A binder for this site on the molybdenum-pterin-binding protein of Caminibacter mediatlanticus faces a chemically mixed surface. Nonpolar side chains, mostly on strands, lie among lysines, arginines and glutamates, and any polar group that is covered must give up some of its contact with water.

Target sequence: MNEIVCNLKEIKSKDNINLLTFEKDNNLIQVLILQMNVGLKLGDKAVLYIKPTKIFLSKEKYLFDNVLPVNILDIRKGEIVSLIKAKFIDSVFEVVMLNEYINFEKKAFMLFKASDISIRKKID

Starting minibinder, 72 residues: MTEEEREKVREIGRKWLGEGVKKIPVESVDMQIYFIFVVNEALNYFEDRGKLVPPQEVRDILEEVFNEVKNQ

In silico complex, binder last:
């Protein structure tokens, strides 16, 4: 849940800031980190993780660090926030959003900052 | 995860899920959302100490703890 298995395509580094660009099915996923804890090389496969509270879903496509198309599987309305399940390719995401900002039904774009997604492990 | 790390996750779970089940209906969507915040709390604990632990293993442990505390 909330994990993306993808391949490291590009590393761009300056002043201890590392921008890693991953790829899954021609979708780019950018990760900003201050240090490389996982020993990744170009072409390596890794598991990325993003917390449900760091994802925004929108009917409209916006210019953002990460923009991924998703299918909405379920919307469960709570008192203040809703729990949404969304599918990106073969990955299912739980998303927690304020009730007022849910403007989608079947399809949406998953938006998140490059600094809000992390590398959890390398796949050997 | 080490057994010490697993026991720390259980400790966090007993604290927060133990409180949550007293205030939130256990079969509600609000309880499911609260559970997600507890998973985040456990992950943050390790991240603050420079450790990245497997999120699914943390979630599995917290599900076990939830089942324990909701029956008390």
């Amino acid at each position: 849940m909330n994990e993306i298995v993808c391949n490291l395509k590009e590393i761009k580094s300056k002043d201890n800031i590392n921008l890693l660009t991953f790829e899954k099915d021609n979708n780019l996923i950018q990760v900003l980190i201050l240090q490389m804890n996982v020993g990744l090389k170009l072409g390596d496969k890794a598991v990325l993780y993003i917390k449900p509270t760091k994802i925004f879903l929108s009917k409209e496509k916006y210019l953002f660090d990460n923009v991924l198309p998703v299918n909405i599987l379920d919307i469960r309305k709570g008192e203040i926030v809703s729990l949404i399940k969304a599918k990106f390719i073969d990955s299912v995401f739980e998303v927690v959003m304020l009730n007022e900002y849910i403007n989608f039904e079947k399809k949406a774009f998953m938006l998140f900052k490059a600094s809000d997604i992390s590398i959890r492990k390398k796949i050997d | 995860m080490t057994e010490e790390e697993r026991e720390k996750v259980r400790e966090i779970g007993r604290k927060w899920l133990g409180e949550g089940v007293k205030k939130i209906p256990v079969e509600s969507v609000d309880m499911q959302i609260y559970f997600i915040f507890v998973v985040n709390e456990a992950l943050n604990y390790f991240e603050d100490r420079g450790k990245l632990v497997p999120p699914q293993e943390v979630r599995d442990i917290l599900e076990e703890v939830f089942n324990e505390v909701k029956n008390q």

All structures and effects on binding described here were computed, and none was tested by experiment. Each variant was made from, and compared with, the best design up to that point, called the reference.

## Variant 1: N40W

Binder N40, in helix 2, hydrogen-bonded to target T53. Its change to tryptophan was predicted to be a large regression from the reference. The complex could not be modeled with confidence, possibly because the bulky indole ring did not fit where the helix met the target.

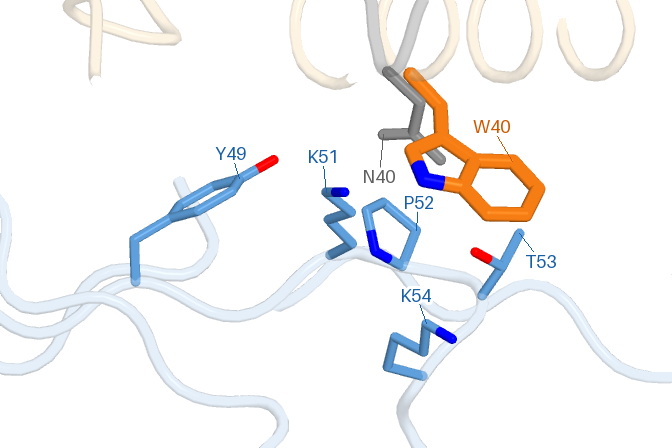
N40W beside target Y49, K51, P52, T53 and K54, with the old side chain gray, the new one orange and target residues blue, as in all close-ups. Only one of the repeated predictions is pictured each time, with dashes for its possible hydrogen bonds; some don't hold up in repeat predictions, and the text doesn't count them.

## Variant 2: E47I and R59H

Binder E47, in helix 2, formed salt bridges with target K51 and R120, while binder R59, in helix 3, paired with target E94. Given E47I and R59H, predicted binding dropped sharply. No reliable binding mode emerged. Loss of charge pairing was a plausible cause, but the two changes could not be assessed separately.

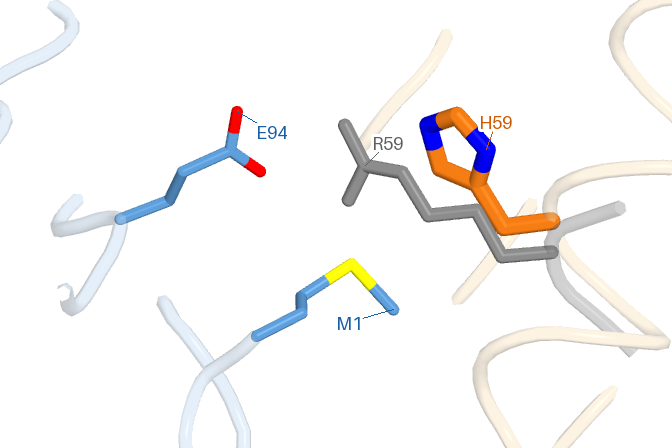
R59H with target M1 and E94.

## Variant 3: V29I and I36E

In helix 2, binder V29 rested against target R76, and binder I36 against target P52, L83, E94 and V96. Modeled binding under V29I and I36E was severely impaired, and the binder's placement became uncertain. I36E was the likelier cause, since it would put a carboxylate in a largely nonpolar patch beside another acid, although V29I may have contributed.

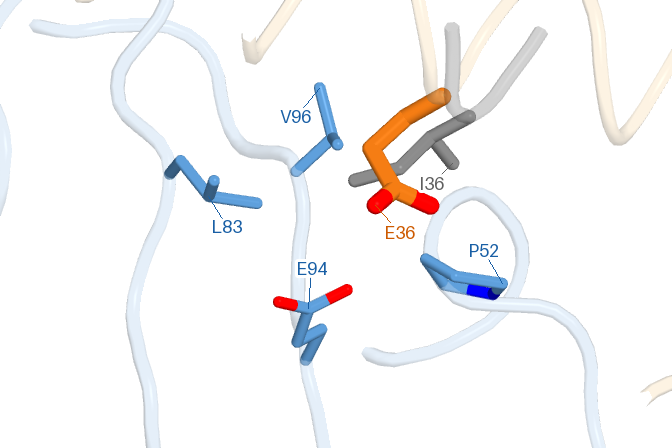
I36E with target P52, L83, E94 and V96.

## Variant 4: E47Q

Binder E47, the partner of target K51 and R120, was changed alone to glutamine. The prediction was a large regression from the reference, with no dependable structure of the complex. Glutamine keeps roughly the size of glutamate and can still hydrogen-bond, which suggested that the negative charge mattered here.

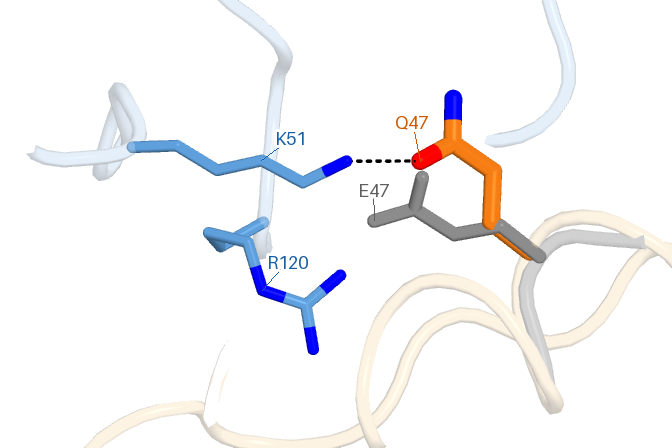
E47Q with target K51 and R120.

## Variant 5: N44D and I61V

Binder N44, in helix 2, hydrogen-bonded to target K51, whereas binder I61, in helix 3, had no persistent target contact. Given N44D and I61V, predicted binding rose, and both changes entered the reference. D44 formed a salt bridge with target K51, and V61 stayed out of the interface. A charged partner for the lysine probably explained the gain, though neither change was tested alone.

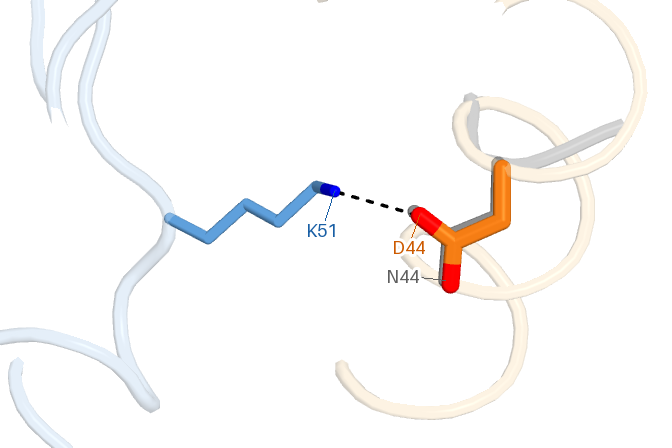
N44D with target K51.

## Variant 6: L43A and R59N

Binder L43, in helix 2, lay against target Y49 and K51, and binder R59 paired with target E94. Computed binding under L43A and R59N was severely impaired. The models did not settle on a bound arrangement. Alanine would cover less of the tyrosine, and asparagine cannot form a salt bridge, so either loss could have been responsible.

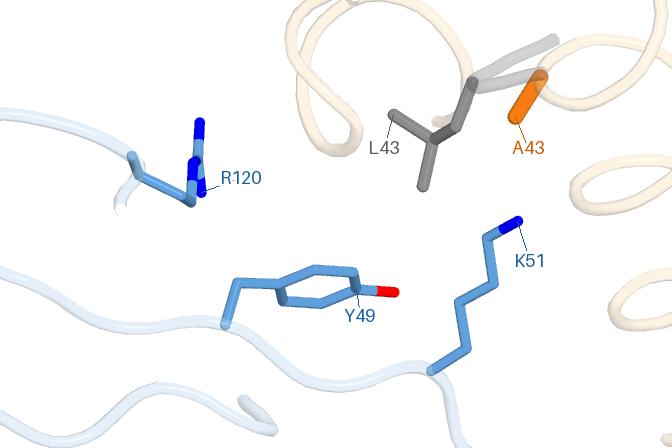
L43A with target Y49, K51 and R120.

## Variant 7: D30I and E47Q

Binder D30, in helix 2, hydrogen-bonded to the backbone of target E79, and binder E47 bridged target K51 and R120. D30I with E47Q was a large predicted regression from the reference, leaving the binder without a reliable placement. Because E47Q alone had done likewise in the starting design, little could be inferred about D30I.

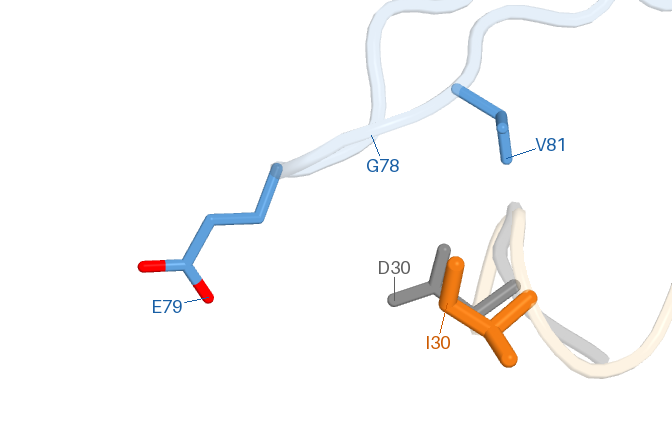
D30I with target G78, E79 and V81.

## Variant 8: E47K and V53A

E47K reversed the binder charge facing target K51 and R120, and V53A shortened a binder loop residue whose backbone hydrogen-bonded to that arginine. Given these changes, predicted binding dropped. Neither new residue kept a stable target contact. Repulsion between K47 and the target's basic residues was a likely factor, but the contacts did not explain why the loss was milder than with E47Q.

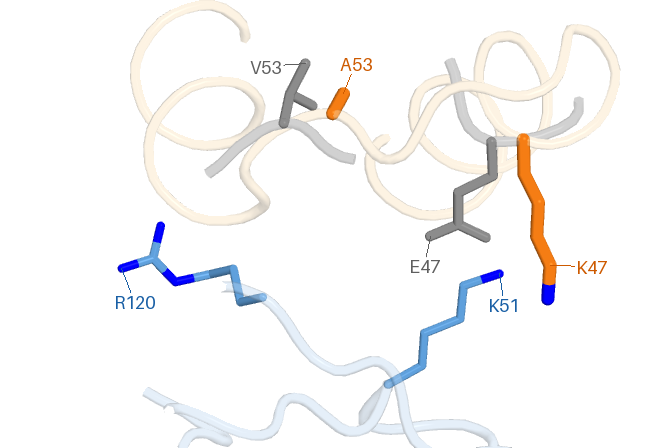
E47K and V53A with target K51 and R120.

## Variant 9: Q32E and E63Q

Binder Q32, in helix 2, hydrogen-bonded to target R76, while binder E63, in helix 3, made no lasting target contact. Modeled binding under Q32E and E63Q was improved, and this variant became the reference. E32 formed a salt bridge with target R76 and also touched target L83, whereas Q63 remained unengaged. The new ion pair was the probable source of the gain, although a contribution from E63Q was not excluded.

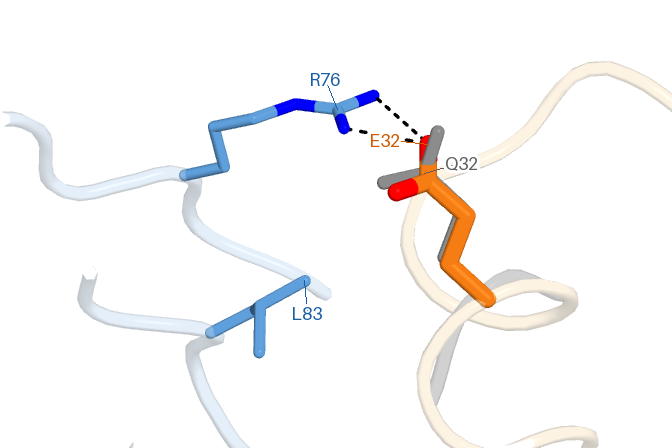
Q32E with target R76 and L83.

## Variant 10: L43I and P55V

Binder L43 contacted target Y49 and K51, and binder P55, in helix 3, contacted target Y49 and R120. L43I with P55V gave essentially no predicted difference from the reference, which was retained. Both new side chains touched only target Y49, and binder E47 lost its salt bridge to target K51. Continued nonpolar cover of the tyrosine may have sufficed, particularly with binder D44 also available to the lysine.

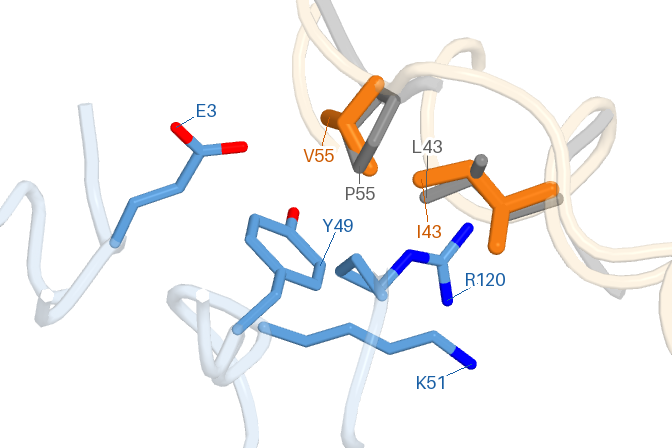
L43I and P55V with target E3, Y49, K51 and R120.

## Variant 11: E32L and L43K

Binder E32 paired with target R76 and touched target L83, while binder L43 lay on target Y49 and K51. Given E32L and L43K, computed binding dropped steeply. No trustworthy model of the complex resulted. Leucine removed the charge facing the arginine, and the new lysine would sit close to target K51, so both changes may have worsened the electrostatic match.

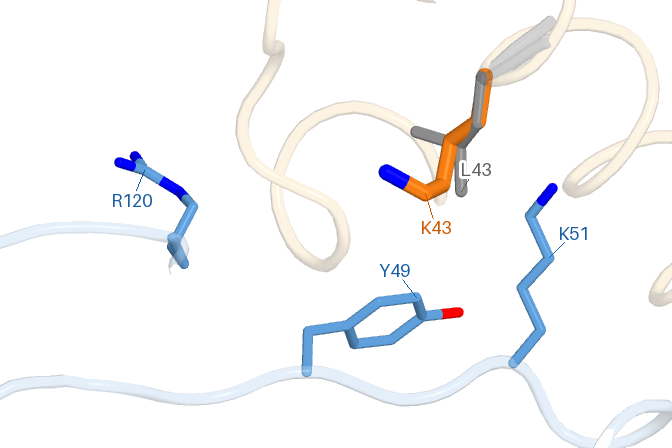
L43K with target Y49, K51 and R120.

## Variant 12: D44W and E47K

Binder D44 and E47, about a helical turn apart, both paired with target K51, and E47 also reached target R120. Predicted binding under D44W and E47K was severely impaired, and the bound geometry was unresolved. Replacing these acids with a bulky ring and a positive charge presumably left the target's basic patch without a partner.

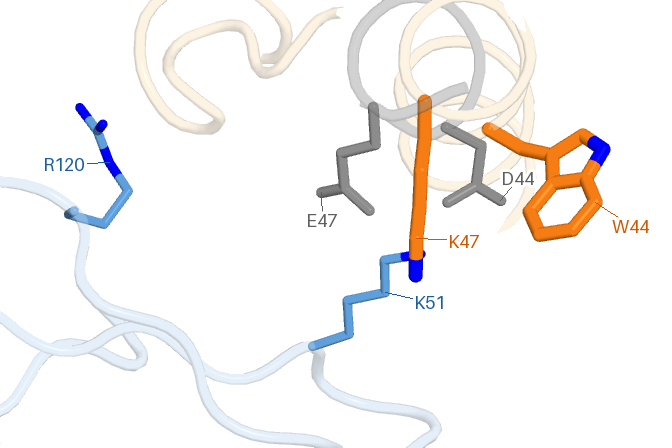
D44W and E47K with target K51 and R120.

## Variant 13: I36E and D44L

In the reference, binder I36 sat against target P52 and V96, and binder D44 paired with target K51. I36E with D44L was computed to be a large regression. The binder could not be placed reliably. A charge on the nonpolar patch and a hydrocarbon beside the lysine's amine were both plausible mismatches. The result echoed variant 3, again without isolating I36E.

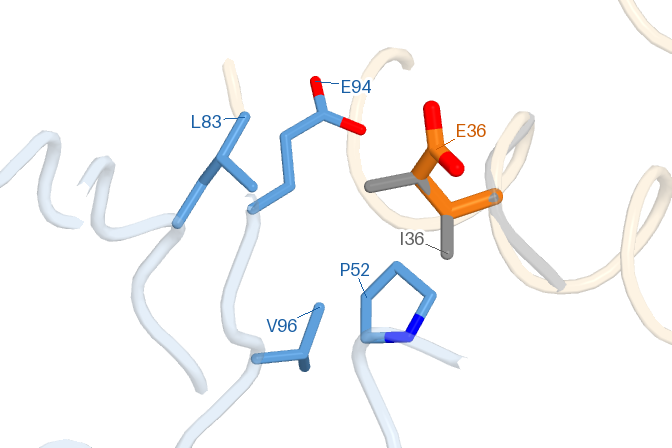
I36E with target P52, L83, E94 and V96, shown with the variant superimposed on the earlier design's pose.

## Variant 14: D30F and I36V

Binder D30 touched target G78 and E79, hydrogen-bonding to the latter's backbone despite their like charges, and binder I36 contacted target P52 and V96. Given D30F and I36V, predicted binding dropped sharply. F30 found no steady partner, V36 reached only target P52, and binder V29 lost contact with target L83. Any relief of charge repulsion was apparently outweighed by the missing hydrogen bond, the reduced packing, or both.

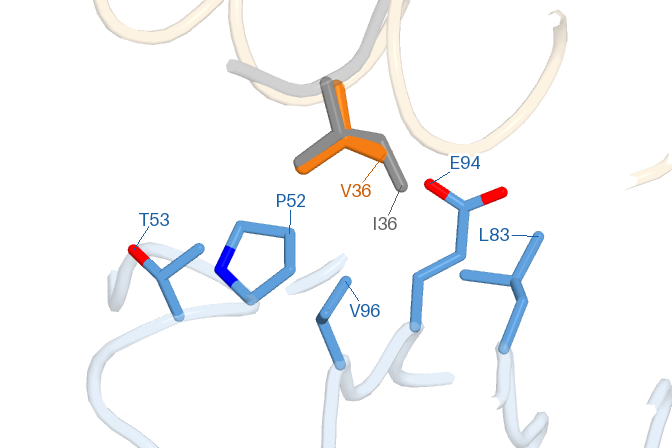
I36V with target P52, T53, L83, E94 and V96.

## Variant 15: F37L

Binder F37, in helix 2, rested on target T53. Modeled binding under F37L was impaired. The leucine only grazed the threonine, suggesting that hydrophobicity alone was insufficient and that the reach or broad face of the phenyl ring was useful.

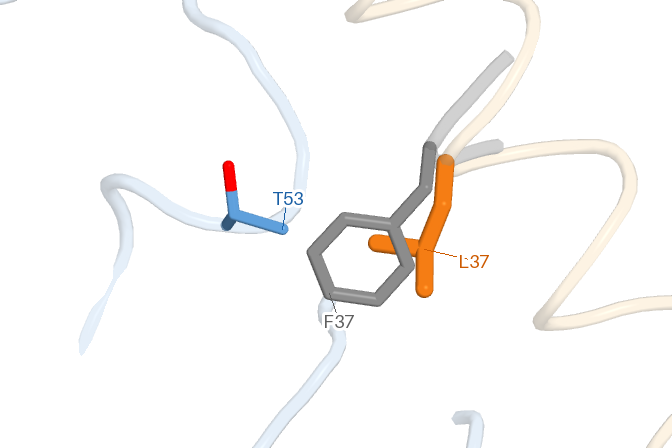
F37L with target T53.

## Variant 16: E32H and F37H

Binder E32 engaged target R76 and L83, and binder F37 covered target T53. Changing both to histidine was a predicted regression from the reference. H32 hydrogen-bonded to target R76 and E94 and still touched L83, but the salt bridge was gone. H37 scarcely reached target T53, and binder D30 lost contact with target G78. Hydrogen bonds may have substituted poorly for the ion pair, while the smaller ring seemed to fall short much as leucine had.

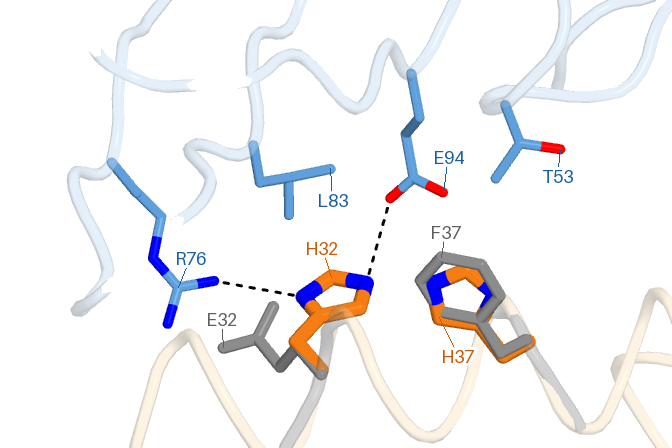
E32H and F37H with target T53, R76, L83 and E94.

## Variant 17: N40V

Binder N40 lay against target K51 and hydrogen-bonded to target T53. Given N40V, predicted binding rose, and the change was kept. V40 retained the lysine contact without the hydrogen bond. Binder I36 gained contact with target L83 and binder F37 with target V96, while binder V29 and I33 lost their respective contacts with those residues. A compact nonpolar side chain probably let the helix settle more favorably, in a space that seemed too tight for tryptophan.

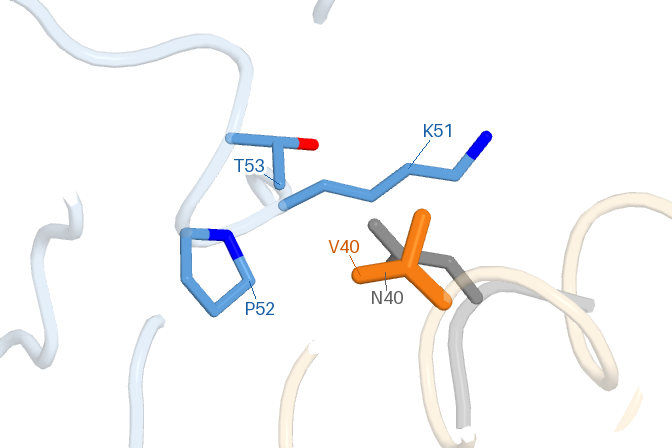
N40V with target K51, P52 and T53.

## Final design

Variant 17 was the best design overall, carrying Q32E, N40V, N44D, I61V and E63Q. It was predicted to bind far better than the starting design, and its interface was modeled with confidence.

Final sequence: MTEEEREKVREIGRKWLGEGVKKIPVESVDMEIYFIFVVVEALDYFEDRGKLVPPQEVRDVLQEVFNEVKNQ

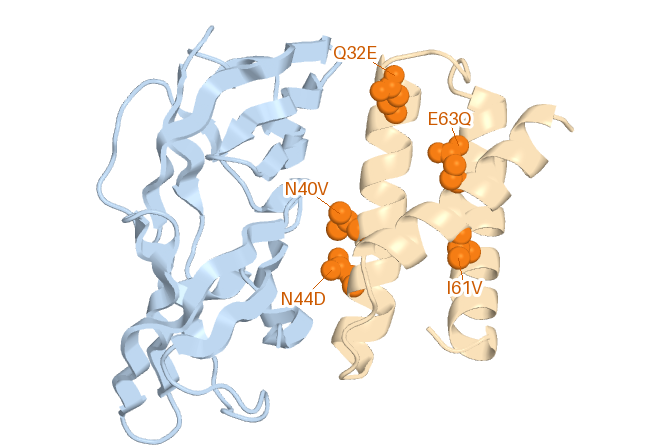
The whole final complex, with the target pale blue, the binder pale orange and side chains that differ from the start as orange spheres.

## What the predictions favored

The predictions favored a nonpolar center on binder helix 2. There, I33 lay on target V81, S82 and L83, I36 on target P52, L83 and V96, and F37 on target T53 and V96, although I33 was never varied. Single changes supported phenylalanine over leucine at binder position 37, and valine over asparagine or tryptophan at 40. Binder positions 43 and 55 covered target Y49 and tolerated a joint exchange for similarly sized nonpolar residues.

Around this center, the models favored complementary charges: binder E32 for target R76, binder D44 for target K51, binder E47 for target K51 and R120, and binder R59 for target E94. Only the charge at 47 was tested in isolation. The favored design also kept hydrogen bonds from binder D30 to the backbone of target E79, and from the backbone of binder V53 to target R120.

The predictions argued against neutralizing binder position 47, adding great bulk at 40 or shrinking 37. Less directly, paired changes argued against an acid or a shorter side chain at 36, alanine or lysine at 43, lysine at 47, loss of arginine at 59, and hydrophobic replacements for the acids at 30, 32 and 44.